Editing a nanobody against a HicA family toxin

A cysteine on a strand lay amid the target site, with arginines, lysines and hydrophobic side chains around it. The target was a HicA family toxin from a type II toxin-antitoxin system, and the binder was a nanobody. All structures and outcomes here were computed, not measured, and real binding may differ.

Target sequence: MRQQVLSLRKKQRNTLEQLFKTPVPQGIKWTEIESLVKALGGVIKEGRGSRCKFLLNNSIACFHRPHPSPDTDKGAVESVRDWLLSIGVKP

Starting binder: EVQLVESGGGLVQPGRSLTLSCAASGSTIRFHEMGWYRQAPGKQRELVAAIFGEEIDYADSVKGRFTISRDNAKNSIYLQMNSLRPEDTALYYCARDGFYPDGENYWGQGTQVTVSS

This is the structural model for those sequences.
């Protein structure tokens, strides 16, 4: 994972840095998180209802896509951060 | 590898209660939909209860009688089954979602629940 992180373009690197800020920032768009996961080589599939599934580094995680707001709430940001950390992804 | 181990099944009389447990290993369950399914002889496997985050779904036939719960620290889910009826007799399976639809859930071996006088 480190090489993929080091190869991130500015936009995705900024998103990664925002996910790891304390306190959790407001206004991170879910589409920015998806873009980051794709840039790291991940795959995204739609699940049932508002759910989406990420596959990255042989790890699968399921999340609720925020709706109707495109903004990712604090709990969702923390969950994504904790998942990324668990698979060796950090800024 | 992901492994799911169910326990707590048995033979009980109608109206009694039983608690099923499912311990997962090889992967944390925190980021996954987990569920209980059951299969009675001659029938297709059916969803009983599912849990994802704080979202919980139940089959209509068990609402008000069964409660699913999750303990992330123990990497386990549970099914509390109250007011058991003979039609609840089945092999009960724990499942964790996979990435792709259909046939990609991870399944346990199942635990038998028999409700009979």
């Amino acid at each position: 994972m480190r090489q993929q992180v080091l190869s991130l373009r500015k936009k995705q690197r900024n998103t990664l840095e925002q996910l790891f800020k304390t306190p959790v920032p407001q206004g991170i768009k879910w589409t920015e998180i998806e873009s980051l996961v794709k840039a790291l080589g991940g795959v995204i599939k739609e699940g049932r209802g508002s759910r989406c599934k990420f596959l990255l580094n042989n790890s699968i995680a399921c999340f609720h896509r925020p709706h109707p707001s495109p903004d990712t709430d604090k709990g969702a940001v923390e969950s994504v951060r904790d998942w990324l950390l668990s698979i060796g992804v950090k800024p | 590898e992901v492994q799911l181990v169910e326990s707590g099944g048995g033979l009980v009389q109608p109206g009694r209660s039983l608690t099923l447990s499912c311990a997962a290993s090889g992967s944390t369950i925190r980021f996954h939909e987990m569920g209980w399914y059951r299969q009675a002889p001659g029938k297709q496997r059916e969803l009983v209860a599912a849990i994802f985050g704080e979202e919980i779904d139940y089959a209509d036939s068990v609402k008000g009688r069964f409660t699913i719960s999750r303990d992330n620290a123990k990497n386990s889910i549970y099914l509390q089954m109250n007011s058991l009826r003979p039609e609840d007799t089945a092999l009960y399976y724990c499942a964790r979602d996979g990435f792709y639809p259909d046939g990609e859930n991870y399944w346990g071996q199942g635990t038998q629940v028999t409700v009979s006088s």

Residues were numbered sequentially along each chain, not by an antibody scheme. Each candidate was made from the best design so far, and its edits were carried forward only where stated.

1. The first candidate carried E33W in CDR1, where the glutamate had formed a salt bridge with target R51. Given this edit, it was expected to fall short of the starting design in binding. It could not be placed reliably on the target, perhaps because a bulky, neutral indole was a poor substitute for an acid facing arginine.

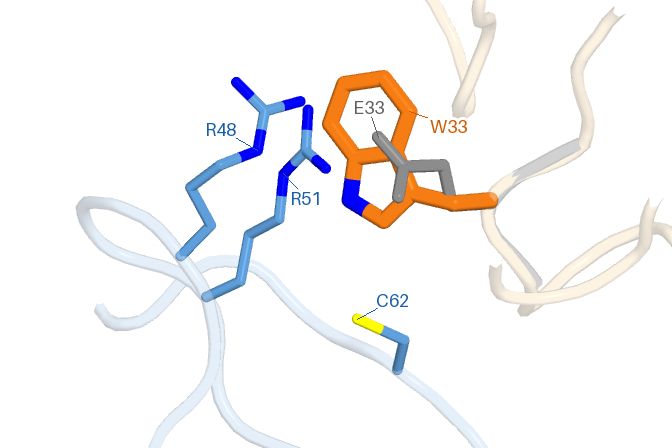
E33W overlaid on the earlier pose, with the old side chain gray, the new one orange, and target R48, R51 and C62 blue. These views use one predicted model apiece and draw its polar contacts as dashes; only those that persist from model to model count as bonds in the text.

2. F31I, F52W and D97S changed CDR1, CDR2 and CDR3, respectively. F31 had rested against target A61, F63, D82 and W83 and shared a backbone hydrogen bond with C62. F52 had touched target R51, C62, F63 and H64, and D97 had formed a salt bridge with target K53. The predicted effect was reduced target engagement. No dependable pose emerged, and the reshaped aromatic positions could not be judged apart from the lost charge.

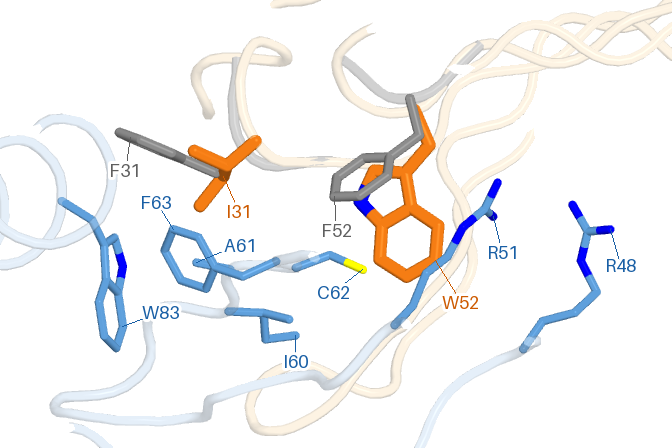
F52W and F31I overlaid on the earlier pose, near target R51, A61, C62, F63 and W83.

3. D97K reversed the charge of the CDR3 aspartate paired with target K53. This binder was predicted to hold the target more loosely than the best design so far. Its position was uncertain, but repulsion between the lysines was a plausible cause.

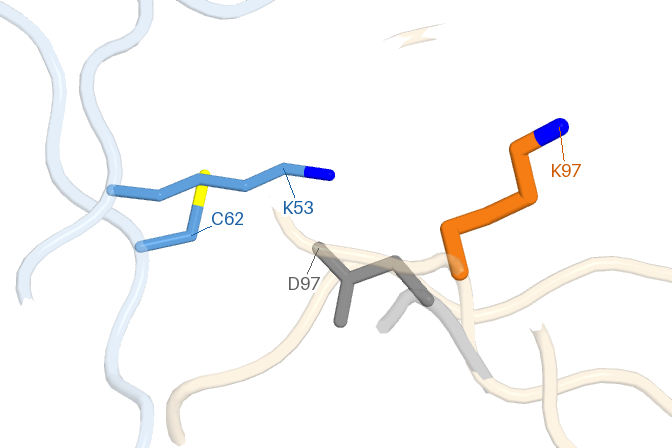
D97K overlaid on the earlier pose, beside target K53 and C62.

4. D97G removed the same side chain, the partner of target K53, altogether. With glycine there, the candidate was expected to trail the best design so far in binding, and its contacts were unresolved. Since glycine added neither bulk nor positive charge, losing the aspartate seemed costly in itself, although a floppier loop could also have contributed.

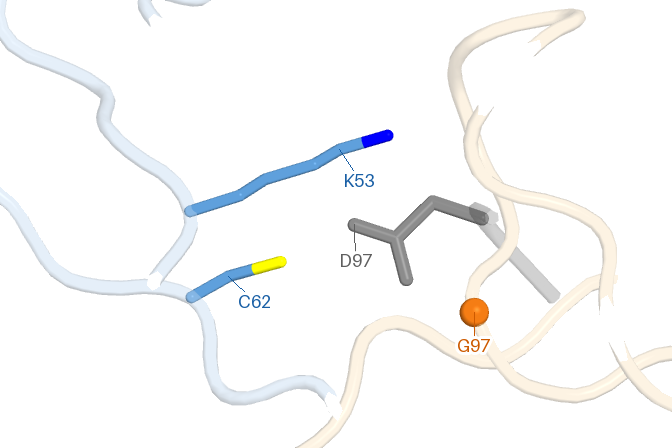
D97G beside target K53 and C62.

5. E33D in CDR1 and E55D in CDR2 shortened acids that had formed salt bridges with target R51, the latter also hydrogen bonding to H64. Alongside them, F52I replaced the ring lying against target R51, C62, F63 and H64. Modelled engagement fell, and no trustworthy pose was found. The surface facing R51 may have fitted less well, but no single edit could be blamed.

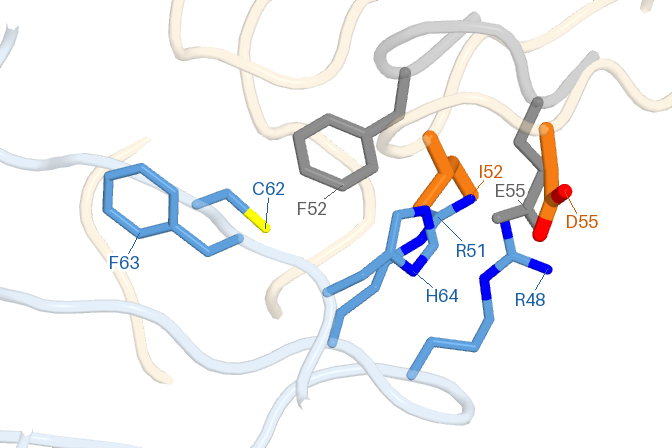
F52I and E55D overlaid on the earlier pose, near target R48, R51, C62, F63 and H64.

6. F99D put an acid in place of the CDR3 phenylalanine nestled among target V43, K45, K53, F54, L55 and I60. The predicted result was looser binding, with no settled placement. Despite its lysines, this patch probably called for a large nonpolar group, since the long carbon chain of lysine also offers a surface for packing.

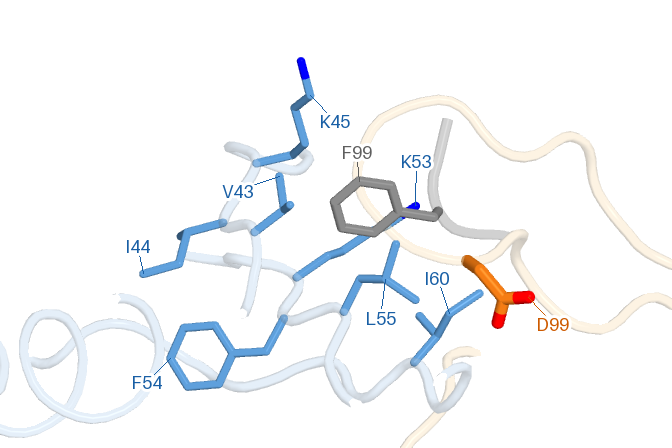
F99D overlaid on the earlier pose, among target V43, K45, K53, F54, L55 and I60.

7. D57E lengthened a CDR2 acid that had made salt bridges with target R48 and R51. Given this edit, the candidate was expected to roughly equal the best design so far in binding, and D57 stayed. E57 paired only with R48, suggesting that the link from this position to R51 was dispensable.

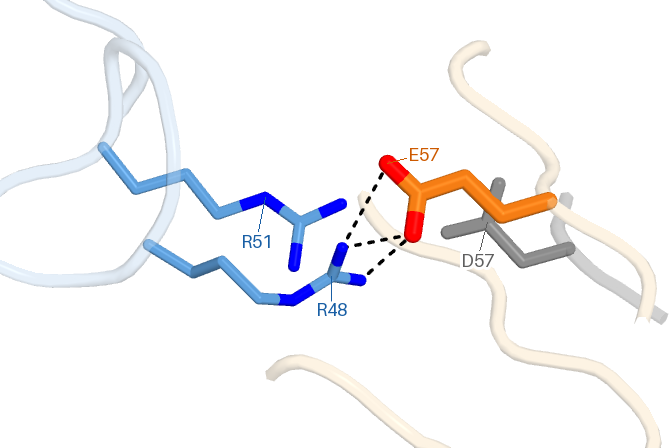
D57E beside target R48 and R51.

8. D97W exchanged the CDR3 partner of target K53 for a large aromatic residue. Computed engagement was reduced, and the binder could not be positioned with confidence. Crowding was possible, but the simplest reading, shared with the lysine and glycine candidates, was that a small acid suited this spot.

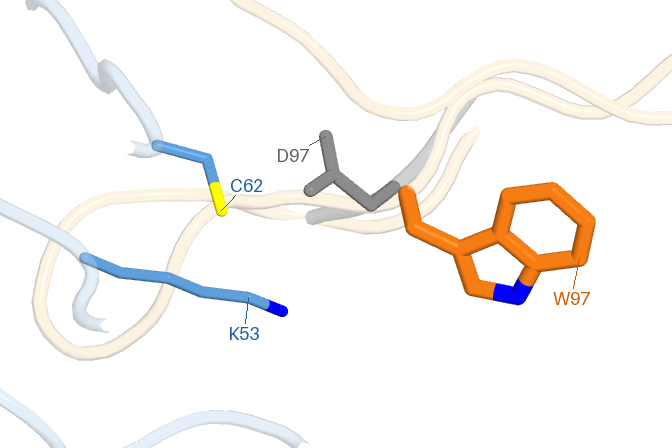
D97W overlaid on the earlier pose, beside target K53 and C62.

9. F52L put a smaller, aliphatic side chain in CDR2, where the ring had met target R51, C62, F63 and H64. This binder was predicted to grip more tightly and became the best design so far. L52 kept those contacts except H64. Binder E55 now simply lay against target H64, giving up its hydrogen bond there and its salt bridge to R51. Binder D97 went from a salt bridge to plain contact with target K53, and binder Y100 reached target L55. Leucine may have fitted more comfortably, though with polar links lost, the contacts did not readily explain the gain.

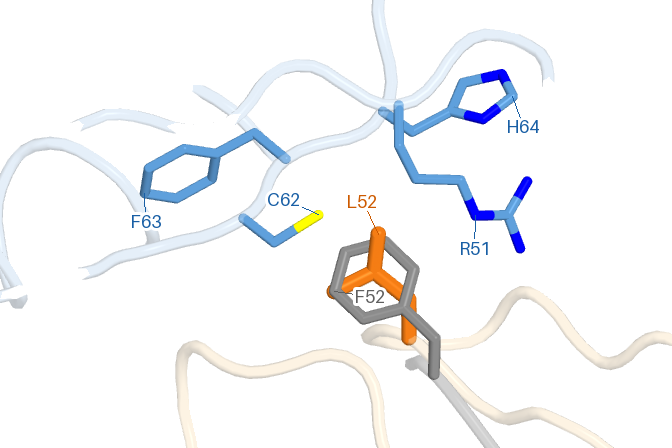
F52L against target R51, C62, F63 and H64.

10. F31Y added a hydroxyl to the CDR1 residue that touched target A61, D82 and W83 and bonded to the backbone of C62. In CDR3, D97I replaced the acid resting on target K53, and N105H changed a residue with no lasting target contact. Together they were expected to leave binding far short of the best design so far. No reliable pose resulted. A buried hydroxyl or the missing acid might have been responsible, but the effects were inseparable.

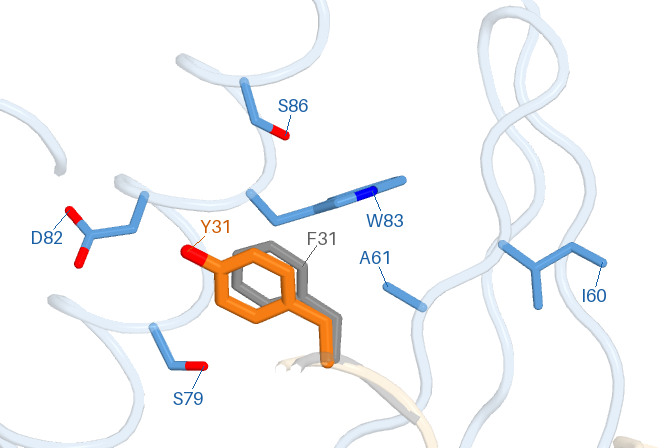
F31Y overlaid on the earlier pose, near target I60, A61, S79, D82, W83 and S86.

11. I56P introduced proline at a CDR2 position that had made no consistent contact with the target. Predicted engagement improved greatly, and the edit was kept alongside F52L. P56 made no such contact either, while binder L52 gained target H64 and binder D57 lost its salt bridge to target R51. These small shifts hardly explained so large a gain. Because proline restricts the backbone, it may have held the loop in a shape suited to the site.

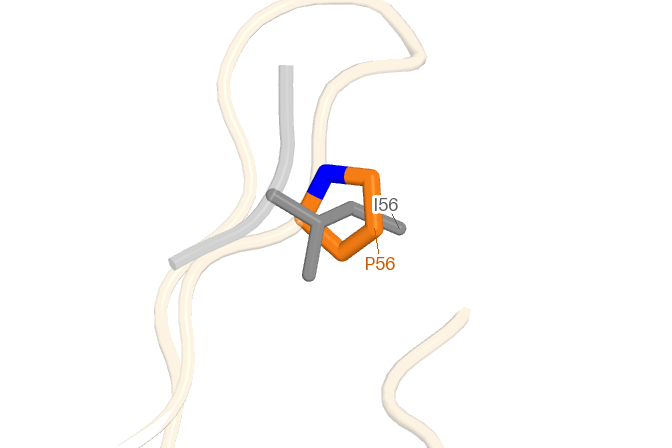
I56P, with no target residue near enough to be drawn.

12. P101G replaced a CDR3 proline that had likewise lacked a stable target contact. This candidate was predicted to bind far more loosely than the best design so far. G101 stayed off the target, but its neighbours shifted. Binder G98 lost its backbone hydrogen bond to target K53, and binder F99 lost one to target K45, along with its contact with V43. Binder Y100 newly touched target G47, K53 and C62. The proline had probably braced the loop, and the new contacts apparently did not compensate.

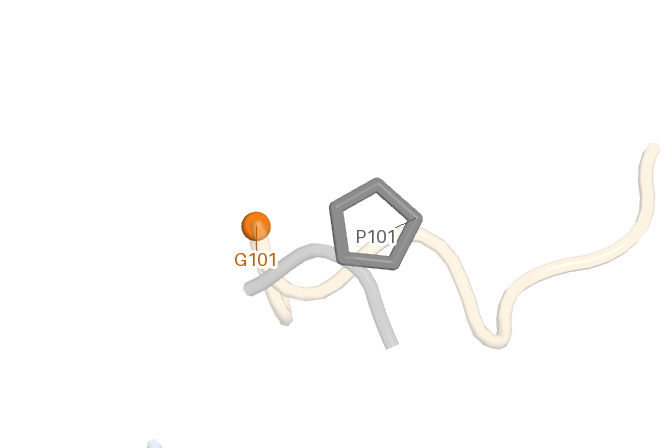
P101G, with the old binder overlaid on the new pose and no target residue near enough to be drawn.

13. F31V shrank the CDR1 residue that lay against target A61, D82 and W83 and paired with the backbone of C62. Given this edit, binding was expected to fall well below that of the best design so far. The new contacts could not be established. Short, branched valine was probably unable to fill the space between the target's strand and helix as phenylalanine had.

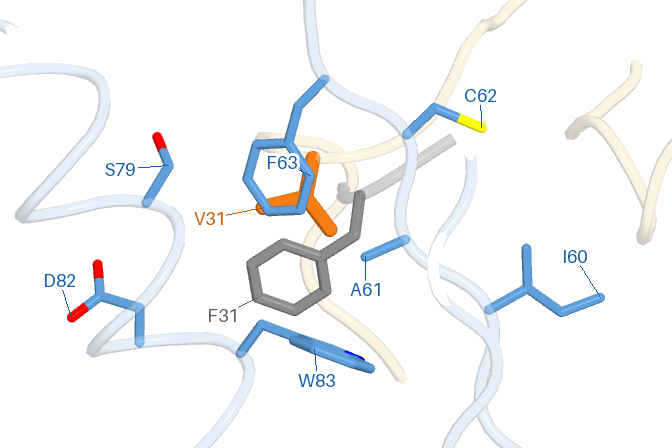
F31V near target A61, C62, F63, D82 and W83.

14. G103D added an acid to CDR3 where glycine had had no regular target partner. Modelled engagement was comparable to that of the best design so far, and the edit was not kept. D103 did form salt bridges with target K45 and K53. The cost of stripping water from the charges, or of losing glycine's backbone freedom, may have cancelled their benefit.

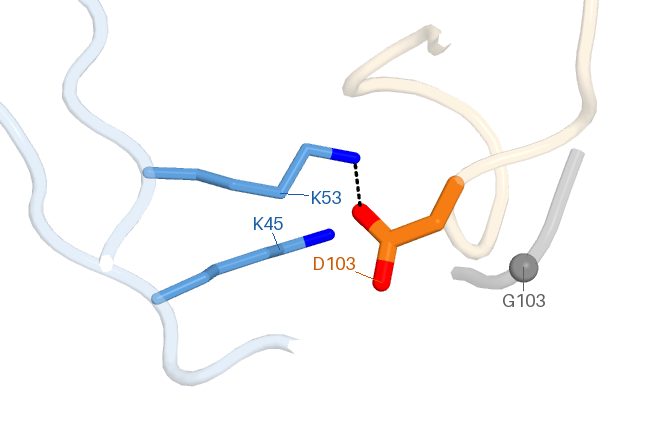
G103D beside target K45 and K53.

15. This candidate combined H32N in CDR1, E55D in CDR2 and E104D in CDR3. H32 had leaned on target I60 and E55 on target H64, while E104 had had no persistent contact. It was predicted to bind more tightly, and all three edits were carried forward. N32 hydrogen bonded to the backbone of I60, D55 hydrogen bonded to H64, and D104 grazed I60. Binder D97 also regained its salt bridge with target K53, and binder F99 reached target I44. The smaller side chains may have aligned the polar groups better, though none could be credited alone.

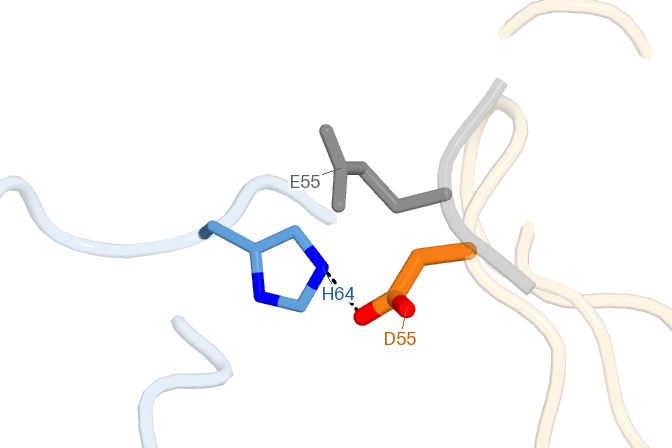
E55D beside target H64.

16. D97R placed a long, basic side chain where the CDR3 aspartate again paired with target K53. With arginine there, the candidate was expected to fall far short of the best design so far in binding. Its pose was undetermined. Like charges probably repelled, and the loss of the small acid was common to every substitution tried here.

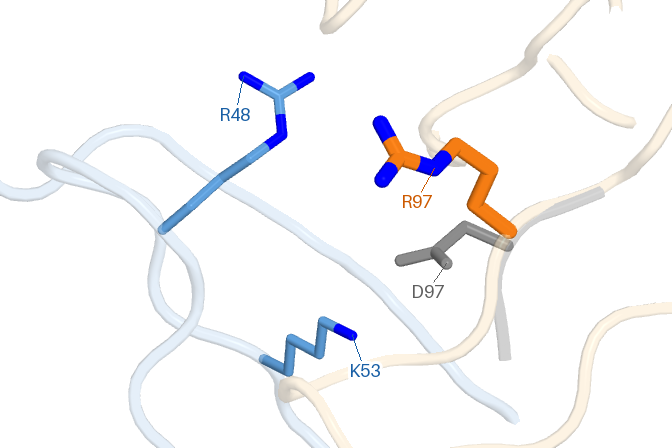
D97R overlaid on the earlier pose, near target R48 and K53.

17. D55S removed the charge from the CDR2 residue hydrogen bonded to target H64. The computed effect on engagement was about neutral, so D55 stayed. S55 only brushed H64, which suggested that neither the charge nor that hydrogen bond was essential.

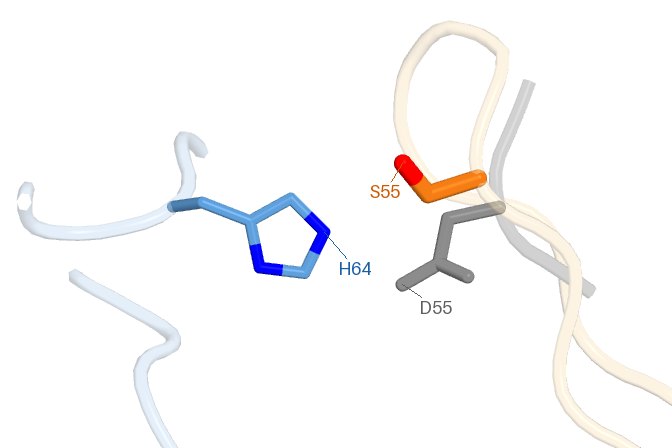
D55S beside target H64.

18. N32S changed the CDR1 residue bonded to the backbone of target I60, while L52F and D55E restored starting residues in CDR2. L52 had touched target R51, C62, F63 and H64, and D55 had hydrogen bonded to H64. This binder was predicted to hold on far more loosely than the best design so far. S32 merely skimmed I60, and E55 scarcely reached R51 and H64. F52 kept leucine's partners, binder F31 gained target F63, and binder D57 lost its salt bridge to target R48. Weaker polar contacts and the bulkier ring may both have mattered, the latter in keeping with candidate 9, but their shares were unknown.

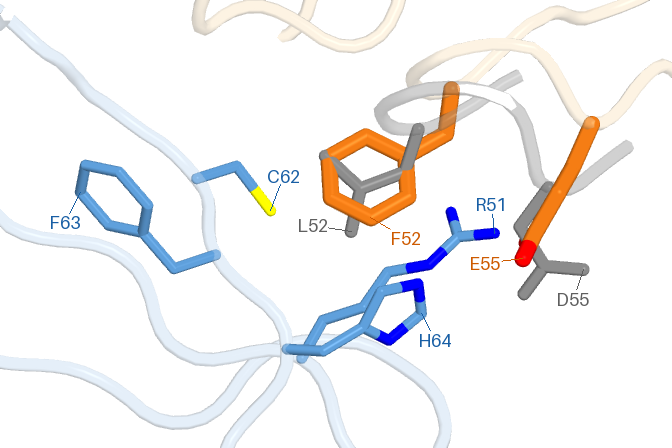
L52F and D55E near target R51, C62, F63 and H64.

The best design overall was candidate 15, which carried H32N, F52L, E55D, I56P and E104D. It had a confidently modelled interface and was predicted to bind far better than the starting design.

Final binder: EVQLVESGGGLVQPGRSLTLSCAASGSTIRFNEMGWYRQAPGKQRELVAAILGEDPDYADSVKGRFTISRDNAKNSIYLQMNSLRPEDTALYYCARDGFYPDGDNYWGQGTQVTVSS

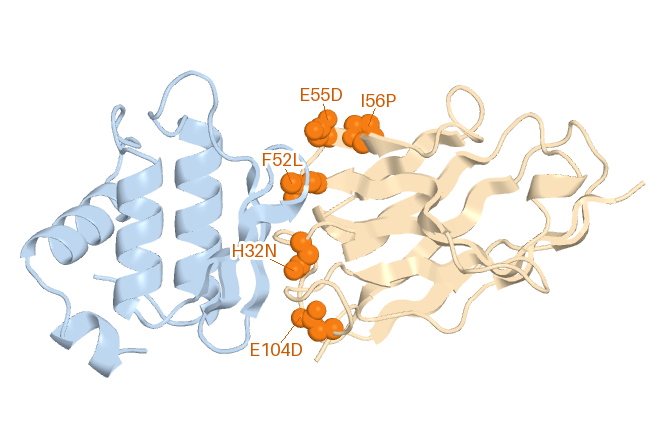
The whole final complex, with the target pale blue, the binder pale orange and the side chains that differ from the start as orange spheres.

For this target, the predictions favored hydrophobic anchors flanked by acids. On the binder, the anchors were F31 against target A61, D82 and W83, and F99 on the patch around target V43, L55 and I60. At binder position 52, facing target R51 and C62 through H64, leucine was preferred to phenylalanine. Binder D97 faced target K53, E33 faced target R48 and R51, and either acid at position 57 could pair with R48. Binder R30 paired with target D82 but was never varied.

The predictions also favored proline at binder positions 56 and 101, probably for loop shape. Small polar residues suited positions 32 and 55, although N32 was never tested alone and position 55 accepted serine. The changes to avoid were replacing D97, shrinking F31, putting an acid at 99 or tryptophan at 33, and loosening CDR3 with glycine at 101. Extra salt bridges from position 103 brought no predicted gain in binding.